The target is a DinB-like domain-containing protein from Thermaceae, and the binder is an 81-residue miniprotein.

Target sequence: MQTPPQLAPFLRGEIEGVHWLVSVWLRNLEEVEETIQKWATGLTPEGFWWVPAPQANPIGGLVRHIGGSSYRLLLRGTGQEIPEALRIRPAEEMAPSGRAPEEVLAEFAQNFKQVREGLQALRDEDLMRTVQVGPHPVKAVYVLDHIAAHAQHHAGQVITTRKLWEAKNR

Starting binder sequence: SKELRIFFTRDGDEYTVTQEINGKEKTEYYFADDKDGSSSDDDLDFDPDEYISVLTENLMGEDVTIDETKDDDNRTVTVTK

Here is the predicted structure of the unmutated complex.
Amino acid sequence: MQTPPQLAPFLRGEIEGVHWLVSVWLRNLEEVEETIQKWATGLTPEGFWWVPAPQANPIGGLVRHIGGSSYRLLLRGTGQEIPEALRIRPAEEMAPSGRAPEEVLAEFAQNFKQVREGLQALRDEDLMRTVQVGPHPVKAVYVLDHIAAHAQHHAGQVITTRKLWEAKNR
Amino acid sequence: SKELRIFFTRDGDEYTVTQEINGKEKTEYYFADDKDGSSSDDDLDFDPDEYISVLTENLMGEDVTIDETKDDDNRTVTVTK
Repeated sequence: MQTPPQLAPFLRGEIEGVHWLVSVWLRNLEEVEETIQKWATGLTPEGFWWVPAPQANPIGGLVRHIGGSSYRLLLRGTGQEIPEALRIRPAEEMAPSGRAPEEVLAEFAQNFKQVREGLQALRDEDLMRTVQVGPHPVKAVYVLDHIAAHAQHHAGQVITTRKLWEAKNR
Repeated sequence: SKELRIFFTRDGDEYTVTQEINGKEKTEYYFADDKDGSSSDDDLDFDPDEYISVLTENLMGEDVTIDETKDDDNRTVTVTK
């Protein structure tokens, strides 16, 4: 017997043992994950990598970017260097590829797991430390908050792109 | 006197940037700005002139002398006060 209908993430309350603002971010990330599960799964490779317009991105690229960008922002917001293995051109990250949709979705899940784990232990002093984004000194909290905002922004693009793909193939 | 040095090495559209101040070094890696449709939502658009200006202001302040040398693949900036 599985669970009854679940509340939207923002209605699930604070996460126990977690800084209150981190809890806000983690609830946003739950919403993003649920969006990706609903709108980015069940596609053929053709649908997953479909480019809807000359300057738009495919669902697969958006999923890859949400995961990769969130993890890079976590590293920046915690004062860590971006390792060479994670460096990627945004255009390359979002471009159509030959990768299987399930591989990209698993990579996304792994990236988001690392982001959630990196956020869970943060305290006031971590949020208020100054980190560097390029030459810019900025309070970590702004960089970390951008993880949630950026992920939601692109999750909205996934929804729209999926709807366009389904309309095209009716 | 106080001296900030910034070294840019370019390989295609990838930059390696090393800053040196008071004998301390820090190295960073950037991709060149893609003006024709890239998203920059999570990554900083990289502009060497902006990098030099902002870093100089933050670390050296005002009333500085800036000397620069560059060739096709390398740019060295020395800021002295």

The starting design meets the target in three places. Its acidic loops face a basic patch: the binder's D13 forms a salt bridge with the target's R89, D42 with R72 and D43 with R76, while D41 hydrogen-bonds to H154. On its third strand, Y29 and F31 lie against the target's R87, I88 and R89, and Y30 sits on G134. Its helix sets Y51, V54, L55 and N58 against the target's P135, H136 and P137. All structures and binding effects described here are computed; plausible as they may be, none has been measured. Each mutant is compared with the baseline, meaning the best design so far.

Start with two mutations together, D41E and Y51T. In the baseline, D41 sits in a loop among the target's H146, H150 and H154, and Y51 packs its ring on P135 from the helix. How is complex formation with the target predicted to respond? It is predicted to be strongly disfavoured, so the baseline stays. The model gives no reliable placement for either new side chain. Threonine is probably too small to replace a tyrosine ring against proline, though the pair cannot be separated.

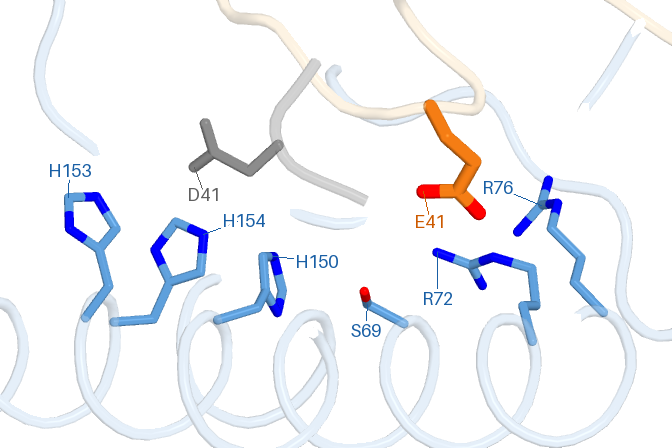
D41E, with the old side chain in gray, the new one in orange and the target's S69, R72, R76, H150, H153 and H154 in blue. The close-ups each come from a single predicted structure, whose polar contacts are dashed; the description keeps to bonds found in a majority of the models.

Now take L55F alone. L55 is a helix residue that packs on the target's P135. For binding to the target, is this mutant an upgrade or a downgrade? A downgrade, by prediction, and the baseline is kept. The position of the new ring is uncertain, but phenylalanine is bulkier than leucine and may not fit the space beside P135.

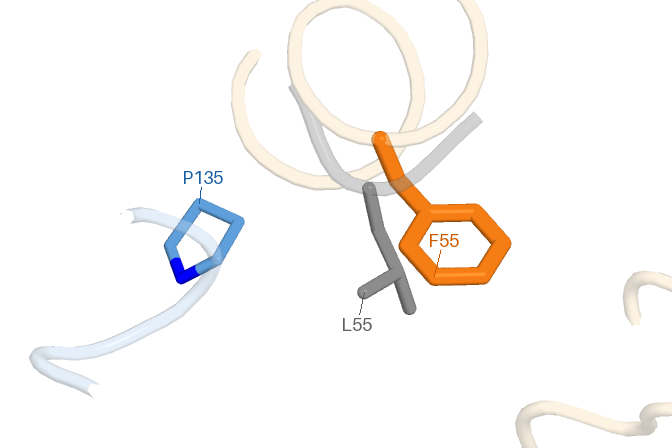
L55F beside the target's P135.

D13 lies in a loop and forms a salt bridge with the target's R89. The mutation D13E keeps the negative charge and lengthens the side chain. What consequence does it have for binding? Binding is predicted to become weaker, and the baseline does not change. No dependable contacts are modelled for E13. As the charge is the same, the extra length may suit this salt bridge less well.

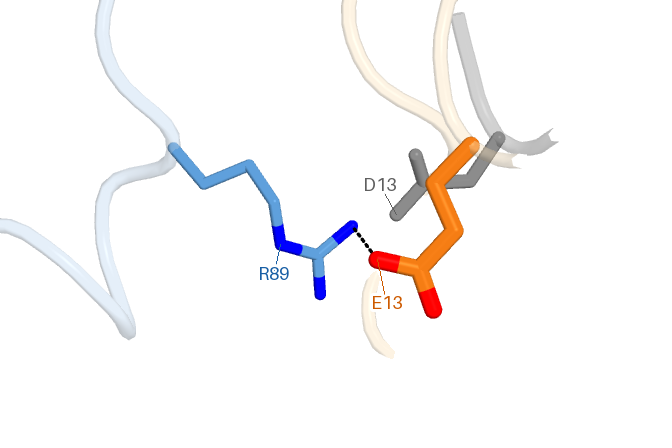
D13E near the target's R89.

Three mutations come next: E28F, D42L and L55Y. E28, on the third strand, only grazes the target's G134. D42 forms a salt bridge with R72 and also contacts S69 and L73, and L55 packs on P135. Predict the outcome for complex formation. It is predicted to be strongly disfavoured; the baseline holds. None of the new side chains can be placed with confidence. Leucine at 42 gives up a negative charge that faced an arginine, a likely cost, but the three effects are entangled.

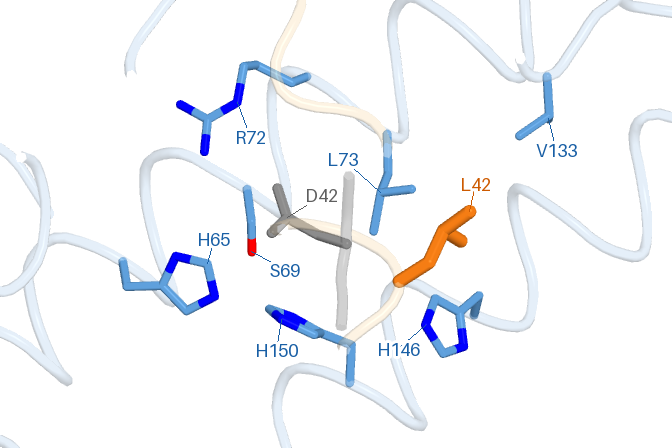
D42L among the target's H65, S69, R72, L73, V133, H146 and H150.

Another triple mutant carries E28Y, Y29I and Y51W. E28 still has only its faint contact with the target's G134, Y29 packs on R87, and Y51 packs on P135. Upgrade or downgrade? A predicted downgrade, leaving the baseline in place. The modelled positions of all three are too unsure to interpret closely. Isoleucine has no aromatic face to lay against R87, which may contribute, but no single mutation can be blamed.

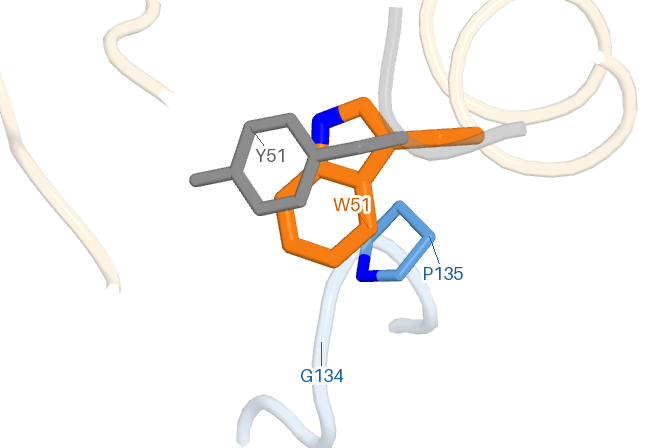
Y51W near the target's G134 and P135.

F31, at the centre of the strand contact, packs on the target's I88 and R89. The single mutation F31L keeps the side chain hydrophobic but removes the ring. What does this do to binding? It is predicted to become weaker, and F31 remains in the baseline. The contacts of L31 are unresolved. The likely loss is aromatic packing, which suits an arginine neighbour as well as a greasy one.

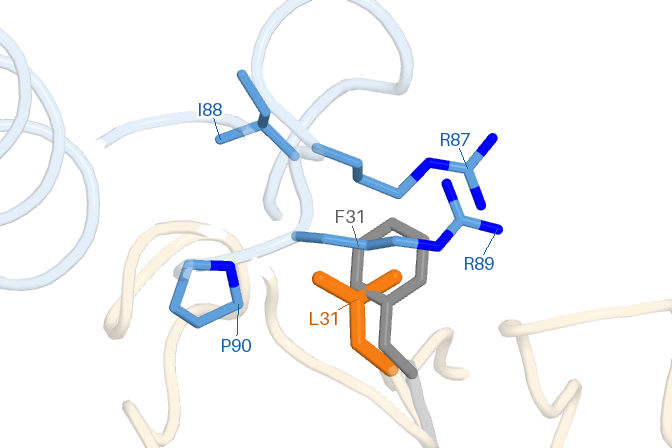
F31L, laid onto the earlier design's pose, with the target's R87, I88, R89 and P90.

The next mutant combines D13L, K26L and L55Y. D13 holds its salt bridge with the target's R89, K26 has only a marginal contact with Q132, and L55 packs on P135. Is complex formation predicted to be favoured or disfavoured? Strongly disfavoured, so the baseline stands. Again the new side chains have no trustworthy placement. The larger ring at 55 is one suspect, since L55F alone is also predicted to hurt, but the other two mutations may matter as well.

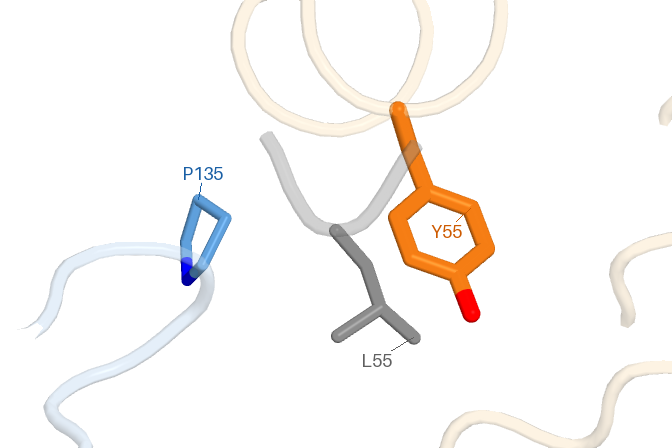
L55Y beside the target's P135.

Return to E28, whose contact with the target's G134 is so slight. E28D keeps its charge and shortens it. Is this mutant an upgrade or a downgrade? An upgrade, by prediction, and E28D enters the baseline. D28 now forms a salt bridge with the target's R76. Nearby, Q19 gains a hydrogen bond to Q132, the backbone of T27 gains one to E81, and Y29 also packs on I82. The shorter acid probably fits better opposite R76.

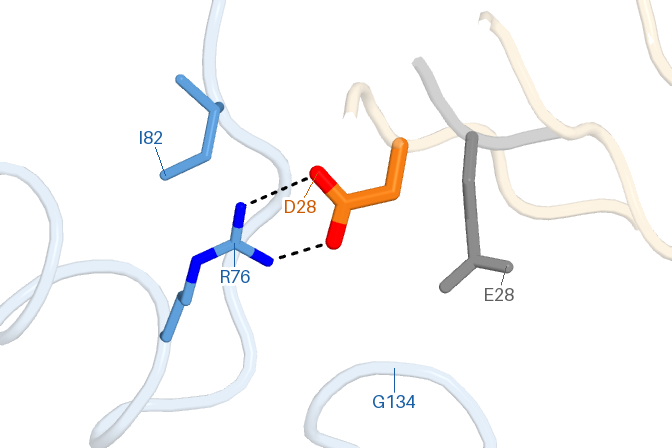
E28D with the target's R76, I82 and G134.

Two mutations follow, S40D and N58Y. S40 is a loop residue just brushing the target's P90. N58, on the helix, hydrogen-bonds through its side chain to the backbone of P135 and packs on P137. What consequence does the pair have for binding? Binding is predicted to become stronger, and both mutations join the baseline. D40 now packs on H154 and hydrogen-bonds to Q157, while Y58 keeps the packing on P137 without the old hydrogen bond. Y51 also loses a hydrogen bond to Q132. The new polar contacts of D40 may outweigh these losses, though the two mutations are not tested apart.

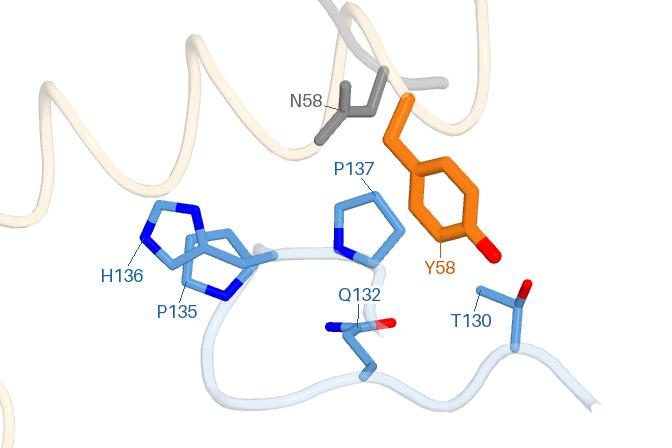
N58Y with the target's T130, Q132, P135, H136 and P137.

F31 comes up again, this time as F31N, with the ring still packed on the target's I88 and R89 beforehand. Predict the effect on complex formation. It is predicted to be strongly disfavoured, and the baseline keeps F31. N31 makes no lasting contact and the whole pose shifts: D13 loses its salt bridge with R89, and T27 its hydrogen bond to E81. Small new contacts from E14, Y29 and Y58 do not make up for this. A small polar side chain probably cannot replace the ring's hydrophobic packing.

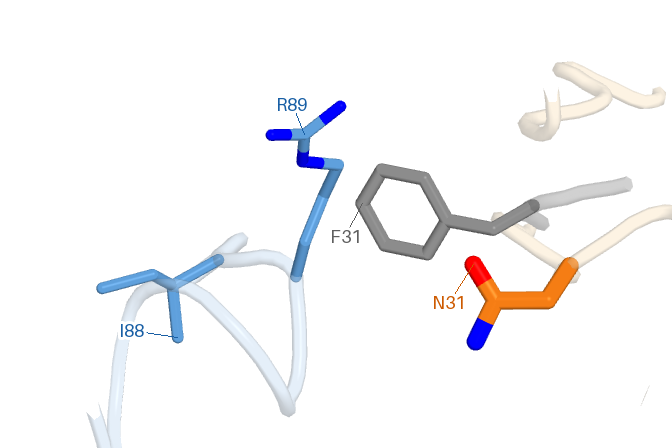
F31N with the target's I88 and R89.

Q19, on the second strand, hydrogen-bonds to the target's Q132. Q19K replaces its neutral amide with a positive charge. Upgrade or downgrade? A large predicted downgrade; Q19 stays in the baseline. K19 only skims Q132, and extra hydrogen bonds from D41 to H65 and H150 do not rescue the mutant. The lost hydrogen bond is a likely part of the cause, though the contacts hardly explain so large a drop.

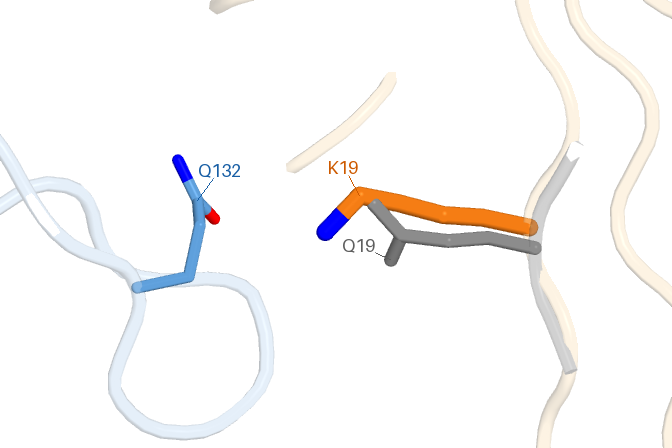
Q19K at the target's Q132.

Now E25T, Y29F and D43E are made together. E25 is only marginally in touch with the target's E81, Y29 packs on I82 and R87, and D43 by now packs on P90. What happens to binding? It is predicted to become stronger, and all three mutations enter the baseline. F29 keeps the packing of Y29, T25 remains marginal, and E43 adds a salt bridge with R72 while still touching P90. Glutamate's extra length may allow that reach, but the gain belongs to the set.

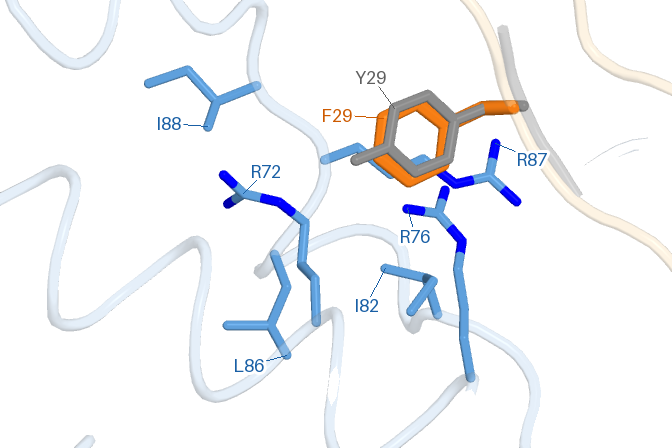
Y29F with the target's R72, R76, I82, L86, R87 and I88.

F46 is a loop residue with no stable target contact. F46Y adds a hydroxyl group to its ring. Is complex formation predicted to be favoured, disfavoured or unaffected? Unaffected, so the baseline is left as it is. Yet the contacts do change: the side chain of Y46 hydrogen-bonds to the backbone of the target's V133 and packs on G134, P135 and H136, and Y58 reaches Q132, while Y30 loses its packing on G134. Gains and loss may simply cancel.

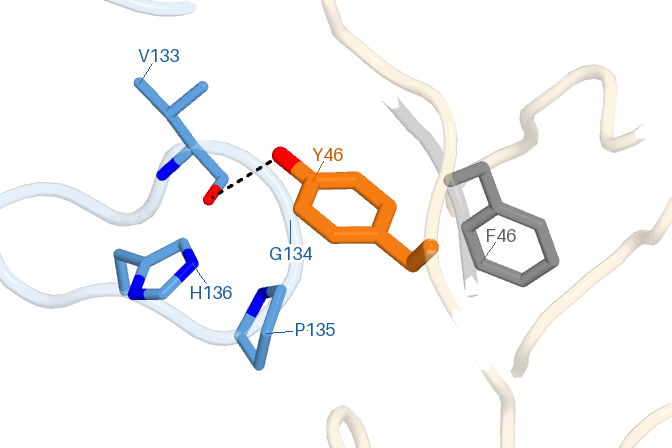
F46Y with the target's V133, G134, P135 and H136.

The next mutant brings E14V, L44F and Y58S. E14 lies close to the target's R87 with little contact, L44 lightly touches V133 and G134, and Y58 packs on P137. Upgrade or downgrade? A predicted downgrade, and none of the three is kept. V14 has no stable contact; F44 gains packing on G134, P135 and H136; S58 still touches P137. Serine offers far less surface than tyrosine, which may outweigh what F44 gains, but the mutations are not separated.

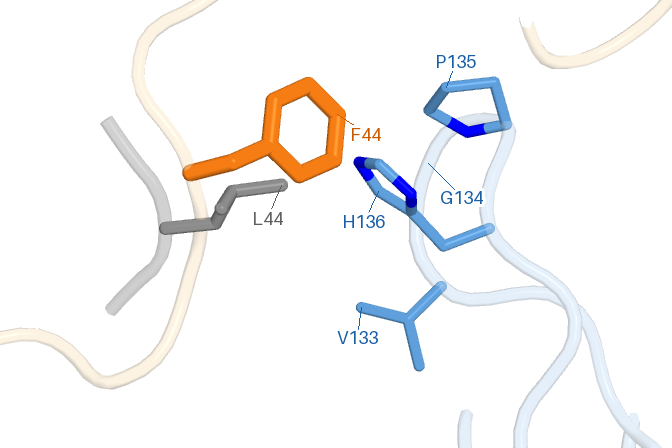
L44F with the target's V133, G134, P135 and H136.

K70 is on the fourth strand and has no stable contact with the target. K70R swaps one positive side chain for another. What consequence does it have? None is predicted; binding is unchanged and the baseline stays. R70 does not contact the target either, which fits a position outside the interface.

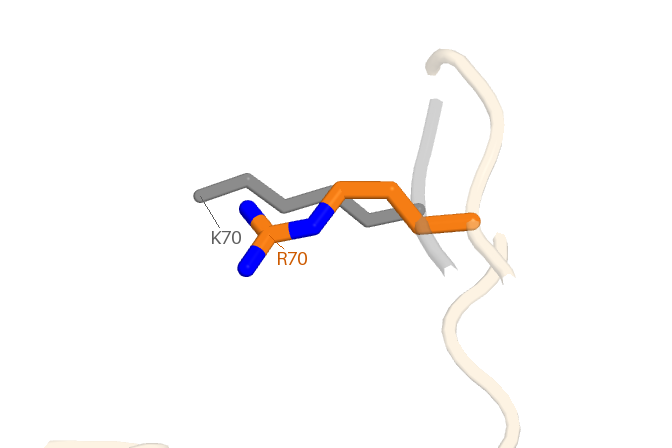
K70R, with no target residue close enough to be drawn.

Consider D13K, E14K and Y30W together. D13 has its salt bridge with the target's R89, E14 sits near R87, and Y30 packs on G134 and hydrogen-bonds to its backbone. Two acids facing arginines become lysines. Predict the outcome for complex formation. It is predicted to be favoured, and the three mutations join the baseline. K13 is left near R89 with a like charge, and W30 has no stable contact. K14, however, forms a salt bridge with E84 and packs on R87, D34 takes up a salt bridge with R89, D28 hydrogen-bonds to the backbone of G134, and F31 also packs on R87. These new contacts may repay the lost ones, but how much each mutation contributes is unknown.

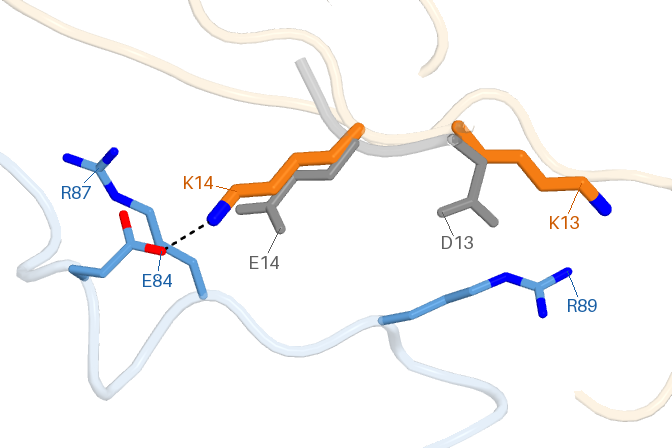
E14K and D13K with the target's E84, R87 and R89.

This mutant is the overall best, with binding predicted to be far stronger than that of the starting design. It carries D13K, E14K, E25T, E28D, Y29F, Y30W, S40D, D43E and N58Y.

Final binder sequence: SKELRIFFTRDGKKYTVTQEINGKTKTDFWFADDKDGSSDDDELDFDPDEYISVLTEYLMGEDVTIDETKDDDNRTVTVTK

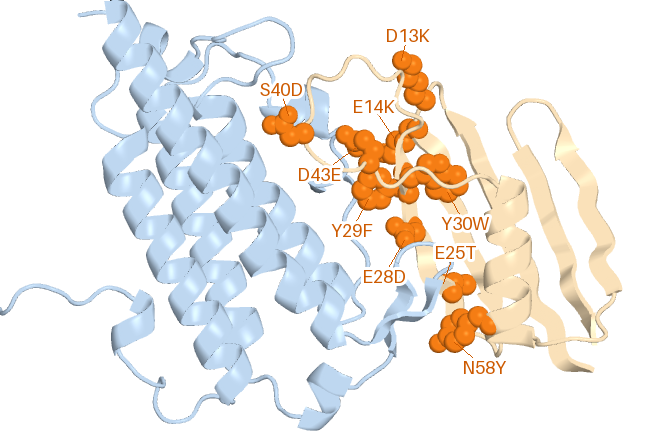
The whole final complex, with the target in pale blue, the binder in pale orange and the side chains changed from the start as orange spheres.

What, then, does this target want from a binder? The predictions favor an aromatic residue at 31, packed on the target's R87, I88 and R89: leucine is predicted to be worse there, and asparagine much worse. Phenylalanine also serves at 29, though it arrives with other mutations. Beside P135, leucine at 55 is favored over a larger ring. Elsewhere on the helix, tyrosines at 51 and 58 go with the better designs, but their replacements are tried only in groups.

For the basic patch, the predictions favor acids of the right length. Aspartate at 28, facing R76, is the clearest case, because it is tested alone. Aspartates at 40, 41 and 42 and glutamate at 43 look suitable too, with less certainty. Glutamine at 19 should stay, as lysine there is predicted to be very costly. Positive charge is not always harmful, since lysines at 13 and 14 belong to a favored set, with E84 there to pair with K14. What the predictions advise against is losing the ring at 31, crowding P135 from position 55, and placing a lysine at 19.